How can a small protein hold on to a surface where greasy side chains, exposed backbone and charged groups lie side by side? That was the chemical problem at this site on bacterial beta-methylmalyl-CoA dehydratase.

The target sequence was: METPLRYGNCFEDFQPGQVFRHATPRTVTDGDSAVYTALTGTRILCHSSEMAARQLGYAGRPLDDLLVFNIAFGKTVPDISLNAVANLGYADVRFLAPVYAGDTLSAESTVIGVKENASSPSGVVYVLSVCRNQHGACVLSWVRWVMVRKRDADAPAPVALVPKLPLAVAPGQLVAAPSIRTADALETWCRASGSRRLWGDFIAGQRIDHPCGMTIEEADHMSATRLYQNNARVHFDAIHMRDSATARRLVYGGHVISVCRALSHDGLENVLSVLAINGGRHVAPTVAGDTLYACSEVMERLTLPQRQDVGALRLRLLGLKNVAPADVDVLGGADGKQYHPAVVLDLDYTVAVPASSLAGR

The starting minibinder was: MSEEELDLVKKYSDIVKIEDGFLKYRGQFYEAFSDDKLVDVASWLLEENPDENPNVREVIRILIKDLRERIRRR

Co-folded model of the target and the binder:
Amino acid sequence: METPLRYGNCFEDFQPGQVFRHATPRTVTDGDSAVYTALTGTRILCHSSEMAARQLGYAGRPLDDLLVFNIAFGKTVPDISLNAVANLGYADVRFLAPVYAGDTLSAESTVIGVKENASSPSGVVYVLSVCRNQHGACVLSWVRWVMVRKRDADAPAPVALVPKLPLAVAPGQLVAAPSIRTADALETWCRASGSRRLWGDFIAGQRIDHPCGMTIEEADHMSATRLYQNNARVHFDAIHMRDSATARRLVYGGHVISVCRALSHDGLENVLSVLAINGGRHVAPTVAGDTLYACSEVMERLTLPQRQDVGALRLRLLGLKNVAPADVDVLGGADGKQYHPAVVLDLDYTVAVPASSLAGR
Amino acid sequence: MSEEELDLVKKYSDIVKIEDGFLKYRGQFYEAFSDDKLVDVASWLLEENPDENPNVREVIRILIKDLRERIRRR
């Protein structure tokens, strides 16, 4: 009798220090950017206009940061989370270098923690993942953790190791984009973006209600997840989901992030790039037919060491389904307060924005 | 589930509940599409939150008990 094909790892397969070199490196293309824009509506200027990107000092038009993140994440799924009970969290996501069409992306993950559960045949695995281009340069790194069941309930557990993770990427660890160097270049940038709202014009505690919504179609969210090469069955397989309690395919959480970030453009038109994702709560599932809206809160306005041409904003991005943010007074989720029922996402992330220190010259 | 247990579950359902195959806990949902996977996640929540409100912890235990009874009957 032939041995059936088995894929993915179980809890006892993970050891601290183990490295997974994930299969299927990917050459990214301008077509990937075009499809991502069509599916998400992203309008970030340096991902939309090669002229604007080159004016900042990029070598061309870089891919959207969250497109790169979703592609890199998808490469880890077969080795890390194919057999997961649950995805539990992510942290310390660092955007380290731009990615251009023609780049070949590969990923590897290192087990940085394991902890067996006391009352079930499962455990939690922590990995640090790194995405590299064809030159070996790290373009992205992140930590995530998943619950995975044991294949053999009696398998001995590795010695427990739980990593200490930062609440946020510190300003000194952020890698800011090339920047606008002159008042003339800043004026040209603001004409192209349609906004003069710069880093200094935001204040901590400020709420920005983004006015537009986007309805998620079934084919669109599945196409986005295939674009990312994330093969988790809950997004694709209607037969697999038919007998589940929901009876619905679920929109991939990384695509919820991407759509909500695209919706956040109105009021944040001068964002240069994403510098970090500090973490996120996925508050409720999203399915086809839901209309997503977004709201942003400025958590912190951050200076970057030895930079006066660009600053960072730490933002809370709240995703809502089927309710516009202007119709909601209290969103919740802070200080132990319950989220409003419409909330689907609460993302903590950091972006680069040009500073107005050049405007007077 | 007893009437007393059901009342407690309803009282704290804004903090923790199982709804449509999802365990929700303090603003996070966990996709676990079988009762045994839900048991795993709920048990982990107890282990990771020893300082949680004792009544919320008791609701989690009630939910685990109910899930285990459903598994046994299937």
């Amino acid at each position: 009798m032939e041995t059936p094909l088995r894929y993915g790892n179980c809890f006892e397969d993970f050891q601290p220090g183990q490295v997974f070199r994930h299969a299927t490196p990917r050459t990214v293309t301008d077509g990937d950017s075009a499809v991502y824009t069509a599916l998400t509506g992203t309008r970030i200027l340096c991902h939309s206009s090669e002229m604007a990107a080159r004016q900042l000092g990029y070598a061309g038009r870089p891919l959207d940061d969250l497109l790169v993140f979703n592609i890199a994440f998808g490469k880890t799924v077969p080795d890390i989370s194919l057999n997961a009970v649950a995805n539990l969290g992510y942290a310390d996501v660092r955007f380290l270098a731009p990615v251009y069409a023609g780049d070949t992306l590969s990923a590897e993950s290192t087990v940085i923690g394991v902890k067996e559960n006391a009352s079930s045949p499962s455990g939690v695995v922590y990995v640090l993942s790194v995405c590299r281009n064809q030159h070996g340069a790290c373009v992205l790194s992140w930590v995530r953790w998943v619950m995975v069941r044991k294949r053999d309930a009696d398998a001995p557990a590795p010695v427990a190791l739980v990593p200490k993770l930062p609440l946020a990427v510190a300003p000194g660890q952020l890698v800011a984009a090339p920047s606008i160097r002159t008042a003339d270049a800043l004026e040209t940038w603001c004409r192209a973006s349609g906004s003069r709202r710069l880093w200094g014009d935001f204040i901590a505690g400020q709420r920005i209600d983004h006015p537009c919504g986007m309805t998620i179609e079934e084919a669109d969210h599945m196409s986005a997840t295939r674009l990312y090469q994330n093969n988790a069955r809950v997004h694709f397989d209607a037969i697999h989901m038919r007998d589940s309690a929901t009876a619905r395919r679920l929109v991939y959480g990384g695509h919820v992030i991407s759509v909500c970030r695209a919706l956040s453009h109105d009021g944040l038109e001068n964002v240069l790039s994403v510098l970090a994702i500090n973490g996120g709560r996925h508050v409720a599932p999203t399915v086809a037919g839901d209309t997503l809206y977004a709201c942003s809160e400025v958590m912190e306005r951050l200076t970057l060491p030895q930079r006066q041409d660009v600053g960072a904003l730490r933002l809370r991005l709240l995703g809502l389904k089927n309710v516009a943010p202007a119709d909601v007074d209290v969103l919740g989720g802070a200080d132990g307060k319950q989220y409003h029922p419409a909330v689907v996402l609460d993302l903590d992330y950091t972006v680069a924005v040009p500073a107005s220190s050049l405007a007077g010259r | 589930m007893s009437e007393e247990e059901l009342d407690l579950v309803k009282k704290y359902s804004d903090i923790v509940k199982i709804e449509d195959g999802f365990l929700k806990y303090r603003g996070q949902f966990y996709e676990a599409f079988s009762d045994d996977k839900l048991v795993d996640v709920a048990s982990w929540l107890l282990e990771e939150n020893p300082d949680e409100n004792p009544n919320v912890r008791e609701v989690i235990r009630i939910l685990i008990k109910d899930l285990r009874e459903r598994i046994r009957r299937r």

Every structure and binding effect here was computed, and none was measured. The binder had 74 residues, so any higher residue number belongs to the target.

In the starting model, the binder's third strand paired with the target's backbone at H282, while its second helix laid W44 against L88, V124 and M147. Each trial edited the best design up to that point, which I'll call the parent sequence.

The first trial was F33->L + E48->L. Against the parent sequence, this variant lost heavily on predicted affinity. F33, in a loop, had rested on V234 and L250, and E48, on the second helix, had formed a salt bridge with K115. The variant could not be placed reliably on the target, so there were no new contacts to interpret.

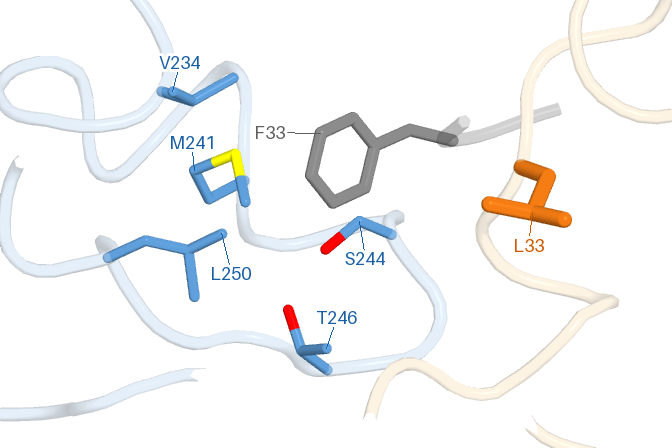
F33->L, overlaid on the earlier pose near V234, M241 and L250, with the old side chain gray, the new one orange and target residues blue. Here and below, any dashes link polar atoms that lie close in one sampled model; the description keeps to bonds found in a majority of the models.

According to the structural model, G27->A + E31->Q sharply decreased binding. Of these loop residues, A27 gained contact with Y339, while Q31 only grazed L250, where the glutamate had packed. Between them, F29 lost its packing against H282 and A284, suggesting a disturbed third strand.

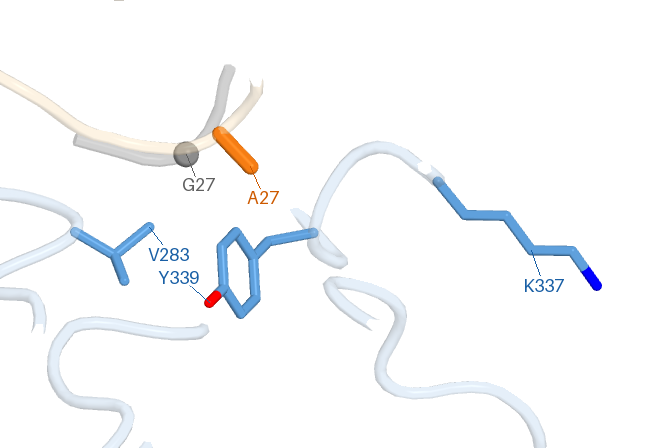
G27->A beside target residues V283, K337 and Y339.

The binder with D20->L was predicted to underperform the parent sequence by a wide margin. Both side chains merely brushed A245 and T246 from a loop. F29 lost its packing against H282, but the contacts hardly explained so large a drop.

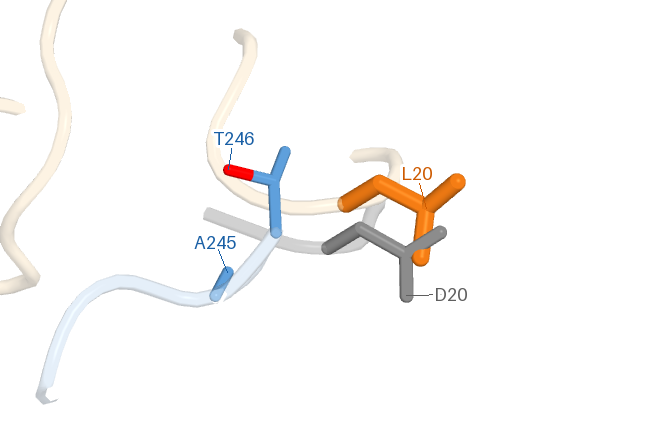
D20->L near target residues A245 and T246.

Introduce K24->Y, and what you got was an improvement in predicted binding. On the second strand, lysine had scarcely reached V283 and A284; tyrosine settled against A284 and P285. A flat ring probably suited those small nonpolar residues better than a flexible charged chain did. Although D36 lost its salt bridge with R149, the edit was carried forward.

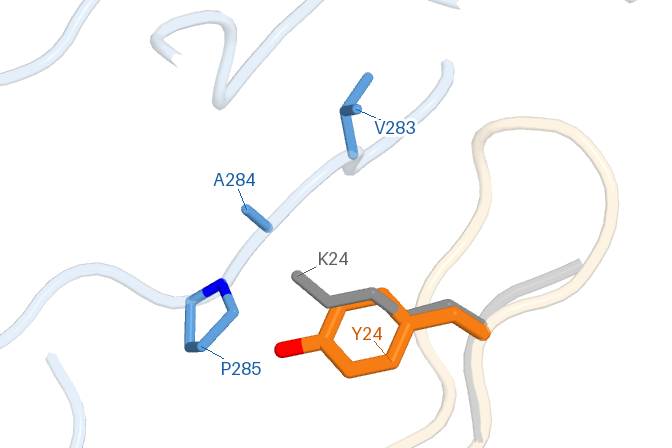
K24->Y with target residues V283, A284 and P285.

Against the new parent sequence, the D14->P + F33->D variant won on computed affinity. Proline in the first helix loosened a contact with Q338. At position 33, packing against V234, M241 and L250 gave way to a hydrogen bond with H240. A polar partner for that histidine may have repaid the lost ring, though neither edit was tested alone. Both were kept.

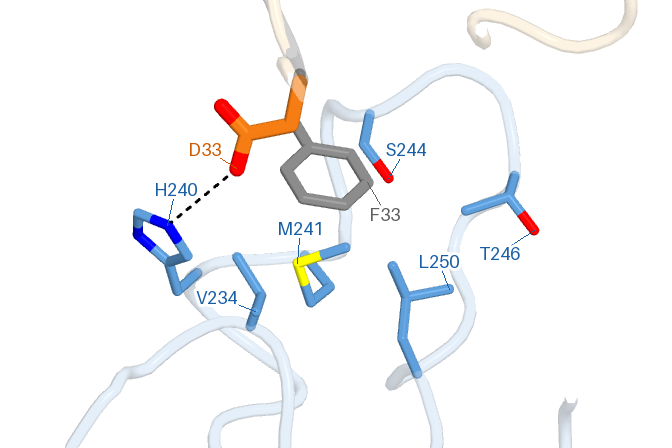
F33->D among target residues V234, H240, M241 and L250.

According to the model, N53->D left binding essentially unaffected. Neither the amide nor the acid made a lasting target contact from this loop, and the parent sequence stayed as it was.

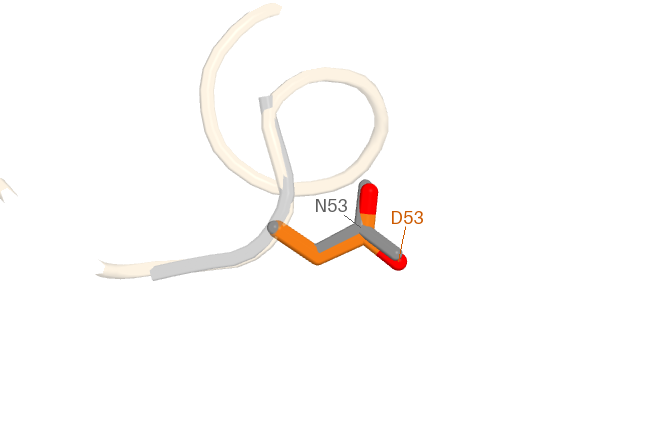
N53->D, with no target residue close enough to draw.

The binder with F29->M + R68->E roughly matched the parent sequence in predicted binding. Methionine preserved the backbone pairing with H282 and the packing along V283 to P285, so a flexible hydrophobe could apparently do much of the ring's job. On the third helix, position 68 lost its hydrogen bond to the S119 backbone. Neither edit was kept.

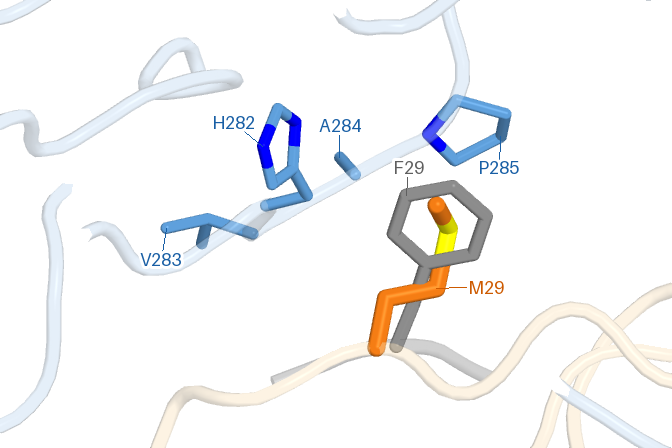
F29->M against target residues H282 through P285.

Introduce F22->I + E47->Q, and the result was better computed binding. Isoleucine on the second strand retained T246 and P285 but let go of L250. On the second helix, glutamate had bonded to the backbone of A118 and S119; glutamine bonded to that of E116 and A118. An amide can donate hydrogen bonds as well as accept them, which may suit exposed backbone. Elsewhere, E31 gained hydrogen bonds to N87, and A32 paired with the V85 backbone. The edits went forward together, sharing the credit.

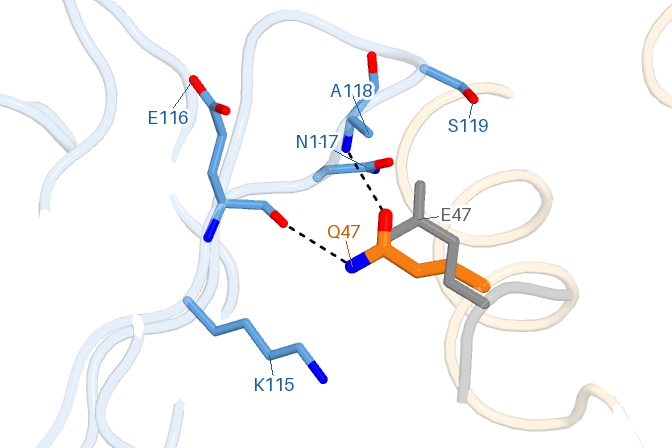
E47->Q alongside target residues K115 through S119.

Against this parent sequence, the Q28->H + A32->I variant lost on predicted affinity. Histidine on the third strand leaned on R281, which glutamine had only skimmed. But position 32 lost its backbone bond with V85, and E31 its bonds with N87. Perhaps the branched isoleucine kept that loop from lying close.

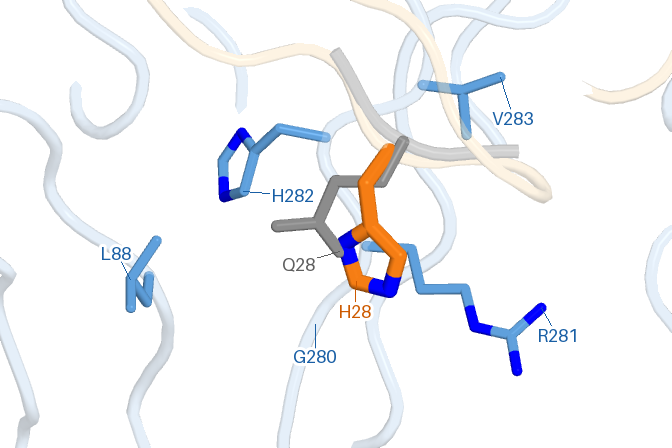
Q28->H near target residues L88, R281 and H282.

According to the structural model, Q47->R decreased binding. Arginine kept the bond to the E116 backbone, but only packed against A118, and it brought a positive charge close to K115. Repulsion was a plausible cause, and W44 also slipped away from K115 and N117.

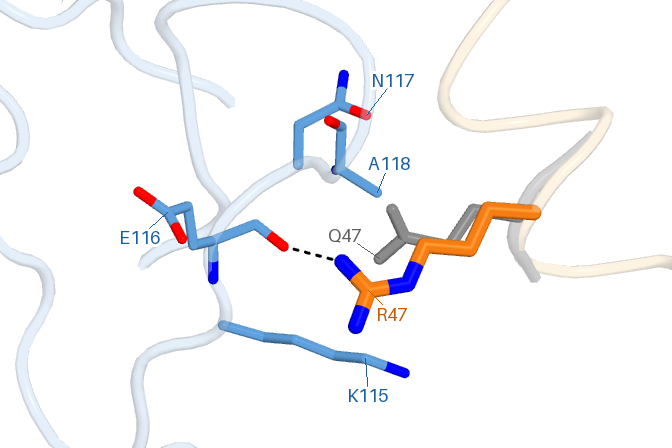
Q47->R beside target residues K115 through A118.

The binder with D36->N + E48->R was expected to fall far short of the parent sequence. Both edits lay on the second helix. N36 gained a backbone hydrogen bond to R149, while R48 lost the packing and salt bridge with K115. The bonds from E31 and A32 vanished too. Reversing a charge beside lysine may have hurt, though that edit wasn't isolated.

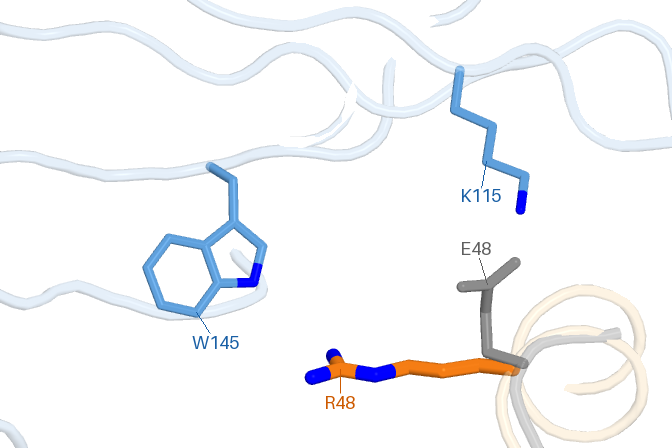
E48->R with target residues K115 and W145.

Introduce Q28->F + Q47->H, and you got a steep decline in modelled binding. Phenylalanine lay against R281, while histidine traded glutamine's bonds to the target backbone for packing on A118 and a bond to S119. A32 again lost V85. Added contact with R281 apparently did not cover such losses.

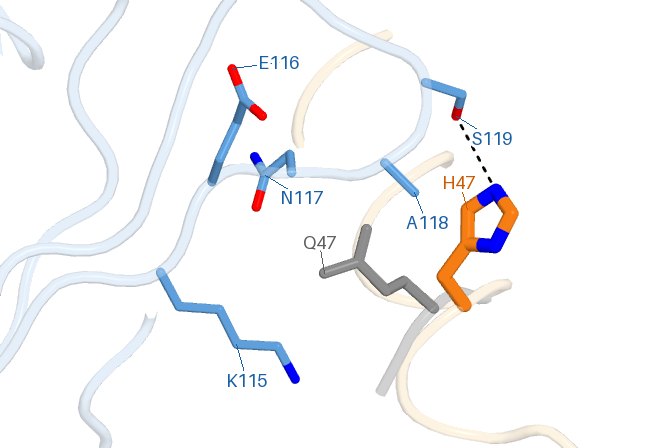
Q47->H next to target residues K115 through S119.

Against the parent sequence, the F29->V + W44->I variant lost badly on computed affinity. F29 had covered H282 through P285, and W44 had spanned L88, K115, N117, V124 and M147. With both rings replaced, no dependable bound arrangement emerged. The smaller, branched side chains presumably could not cover those surfaces.

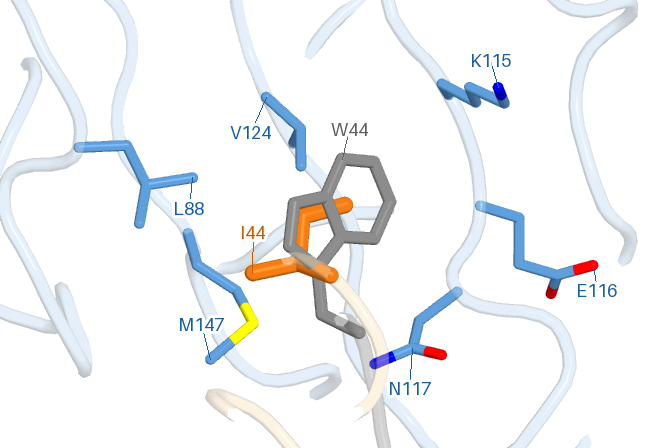
W44->I amid target residues L88, N117, V124 and M147.

According to the model, E48->D left binding about where it was. The shorter acid no longer held K115, so the salt bridge itself seemed dispensable, at least while the negative charge remained. Glutamate stayed in the parent sequence.

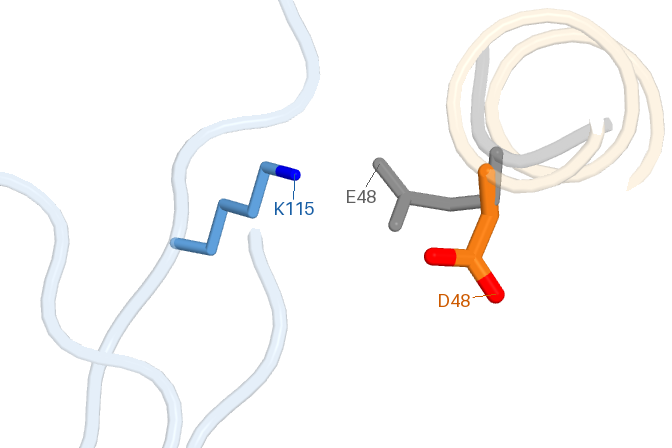
E48->D and target residue K115.

The binder with E31->M + S43->T underperformed the parent sequence in the predictions. Threonine on the second helix made firmer contact with S119. Methionine reached L250 but gave up the hydrogen bonds with N87, and A32 lost its pairing with V85. That loop seemed better served by polar bonds, although the threonine could also have contributed.

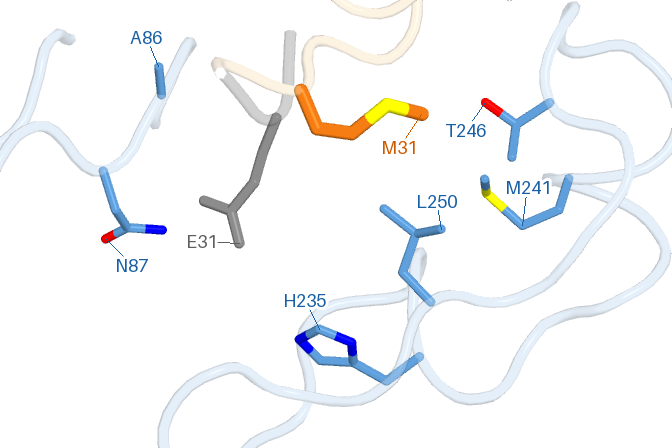
E31->M near target residues A86, N87 and L250.

Introduce F29->G + E31->D, and what followed was a large fall in predicted binding. Glycine bonded to the backbone of V283 instead of H282 and had no side chain to pack. Aspartate touched L250 but missed N87, perhaps for lack of reach. Y24 also came off A284 and P285, and new hydrogen bonds from R26 and Q28 evidently did not compensate.

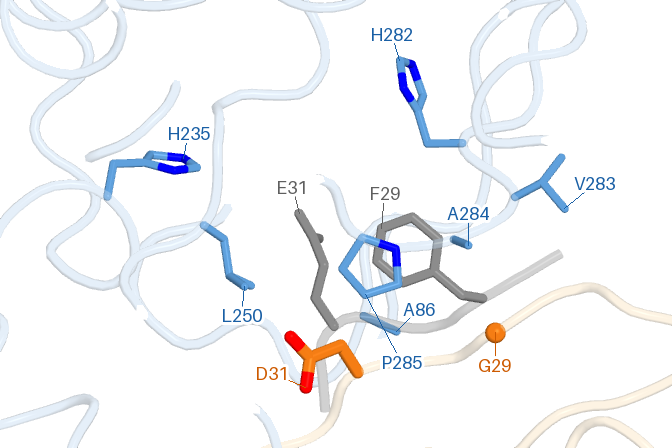
F29->G + E31->D with target residues A86, L250 and H282 through P285.

The best design overall therefore came from the eighth trial and carried D14->P + F22->I + K24->Y + F33->D + E47->Q. It was predicted to bind far better than the start, with a confidently modelled interface.

Its sequence was: MSEEELDLVKKYSPIVKIEDGILYYRGQFYEADSDDKLVDVASWLLQENPDENPNVREVIRILIKDLRERIRRR

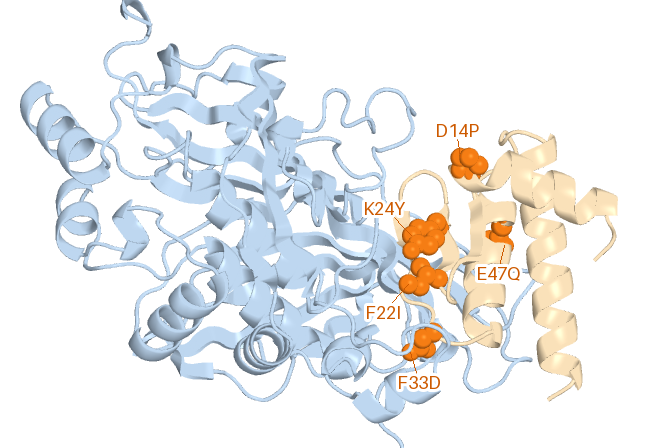
The whole final complex, with the target pale blue, the binder pale orange and the side chains that differ from the start as orange spheres.

So what did this target want? The predictions favored broad hydrophobic side chains in two places: Y24 and F29 over A284 and P285, with I22 alongside, and W44 over L88, V124 and M147. Methionine appeared tolerable at position 29, where the backbone paired with H282.

Around those patches, they favored well-placed polar groups: E31 bonding to N87, a small A32 pairing with V85, D33 meeting H240, and a neutral Q47 reaching the backbone of E116 and A118. The untested D40 formed a salt bridge with R149, and either acid served at position 48.

They disfavored leucine at position 20 and arginine at 47. With less certainty, because those edits came in pairs, they also argued against shrinking positions 29 and 44, removing the acid at 48, and buying extra packing at the cost of the hydrogen bonds to V85 and N87.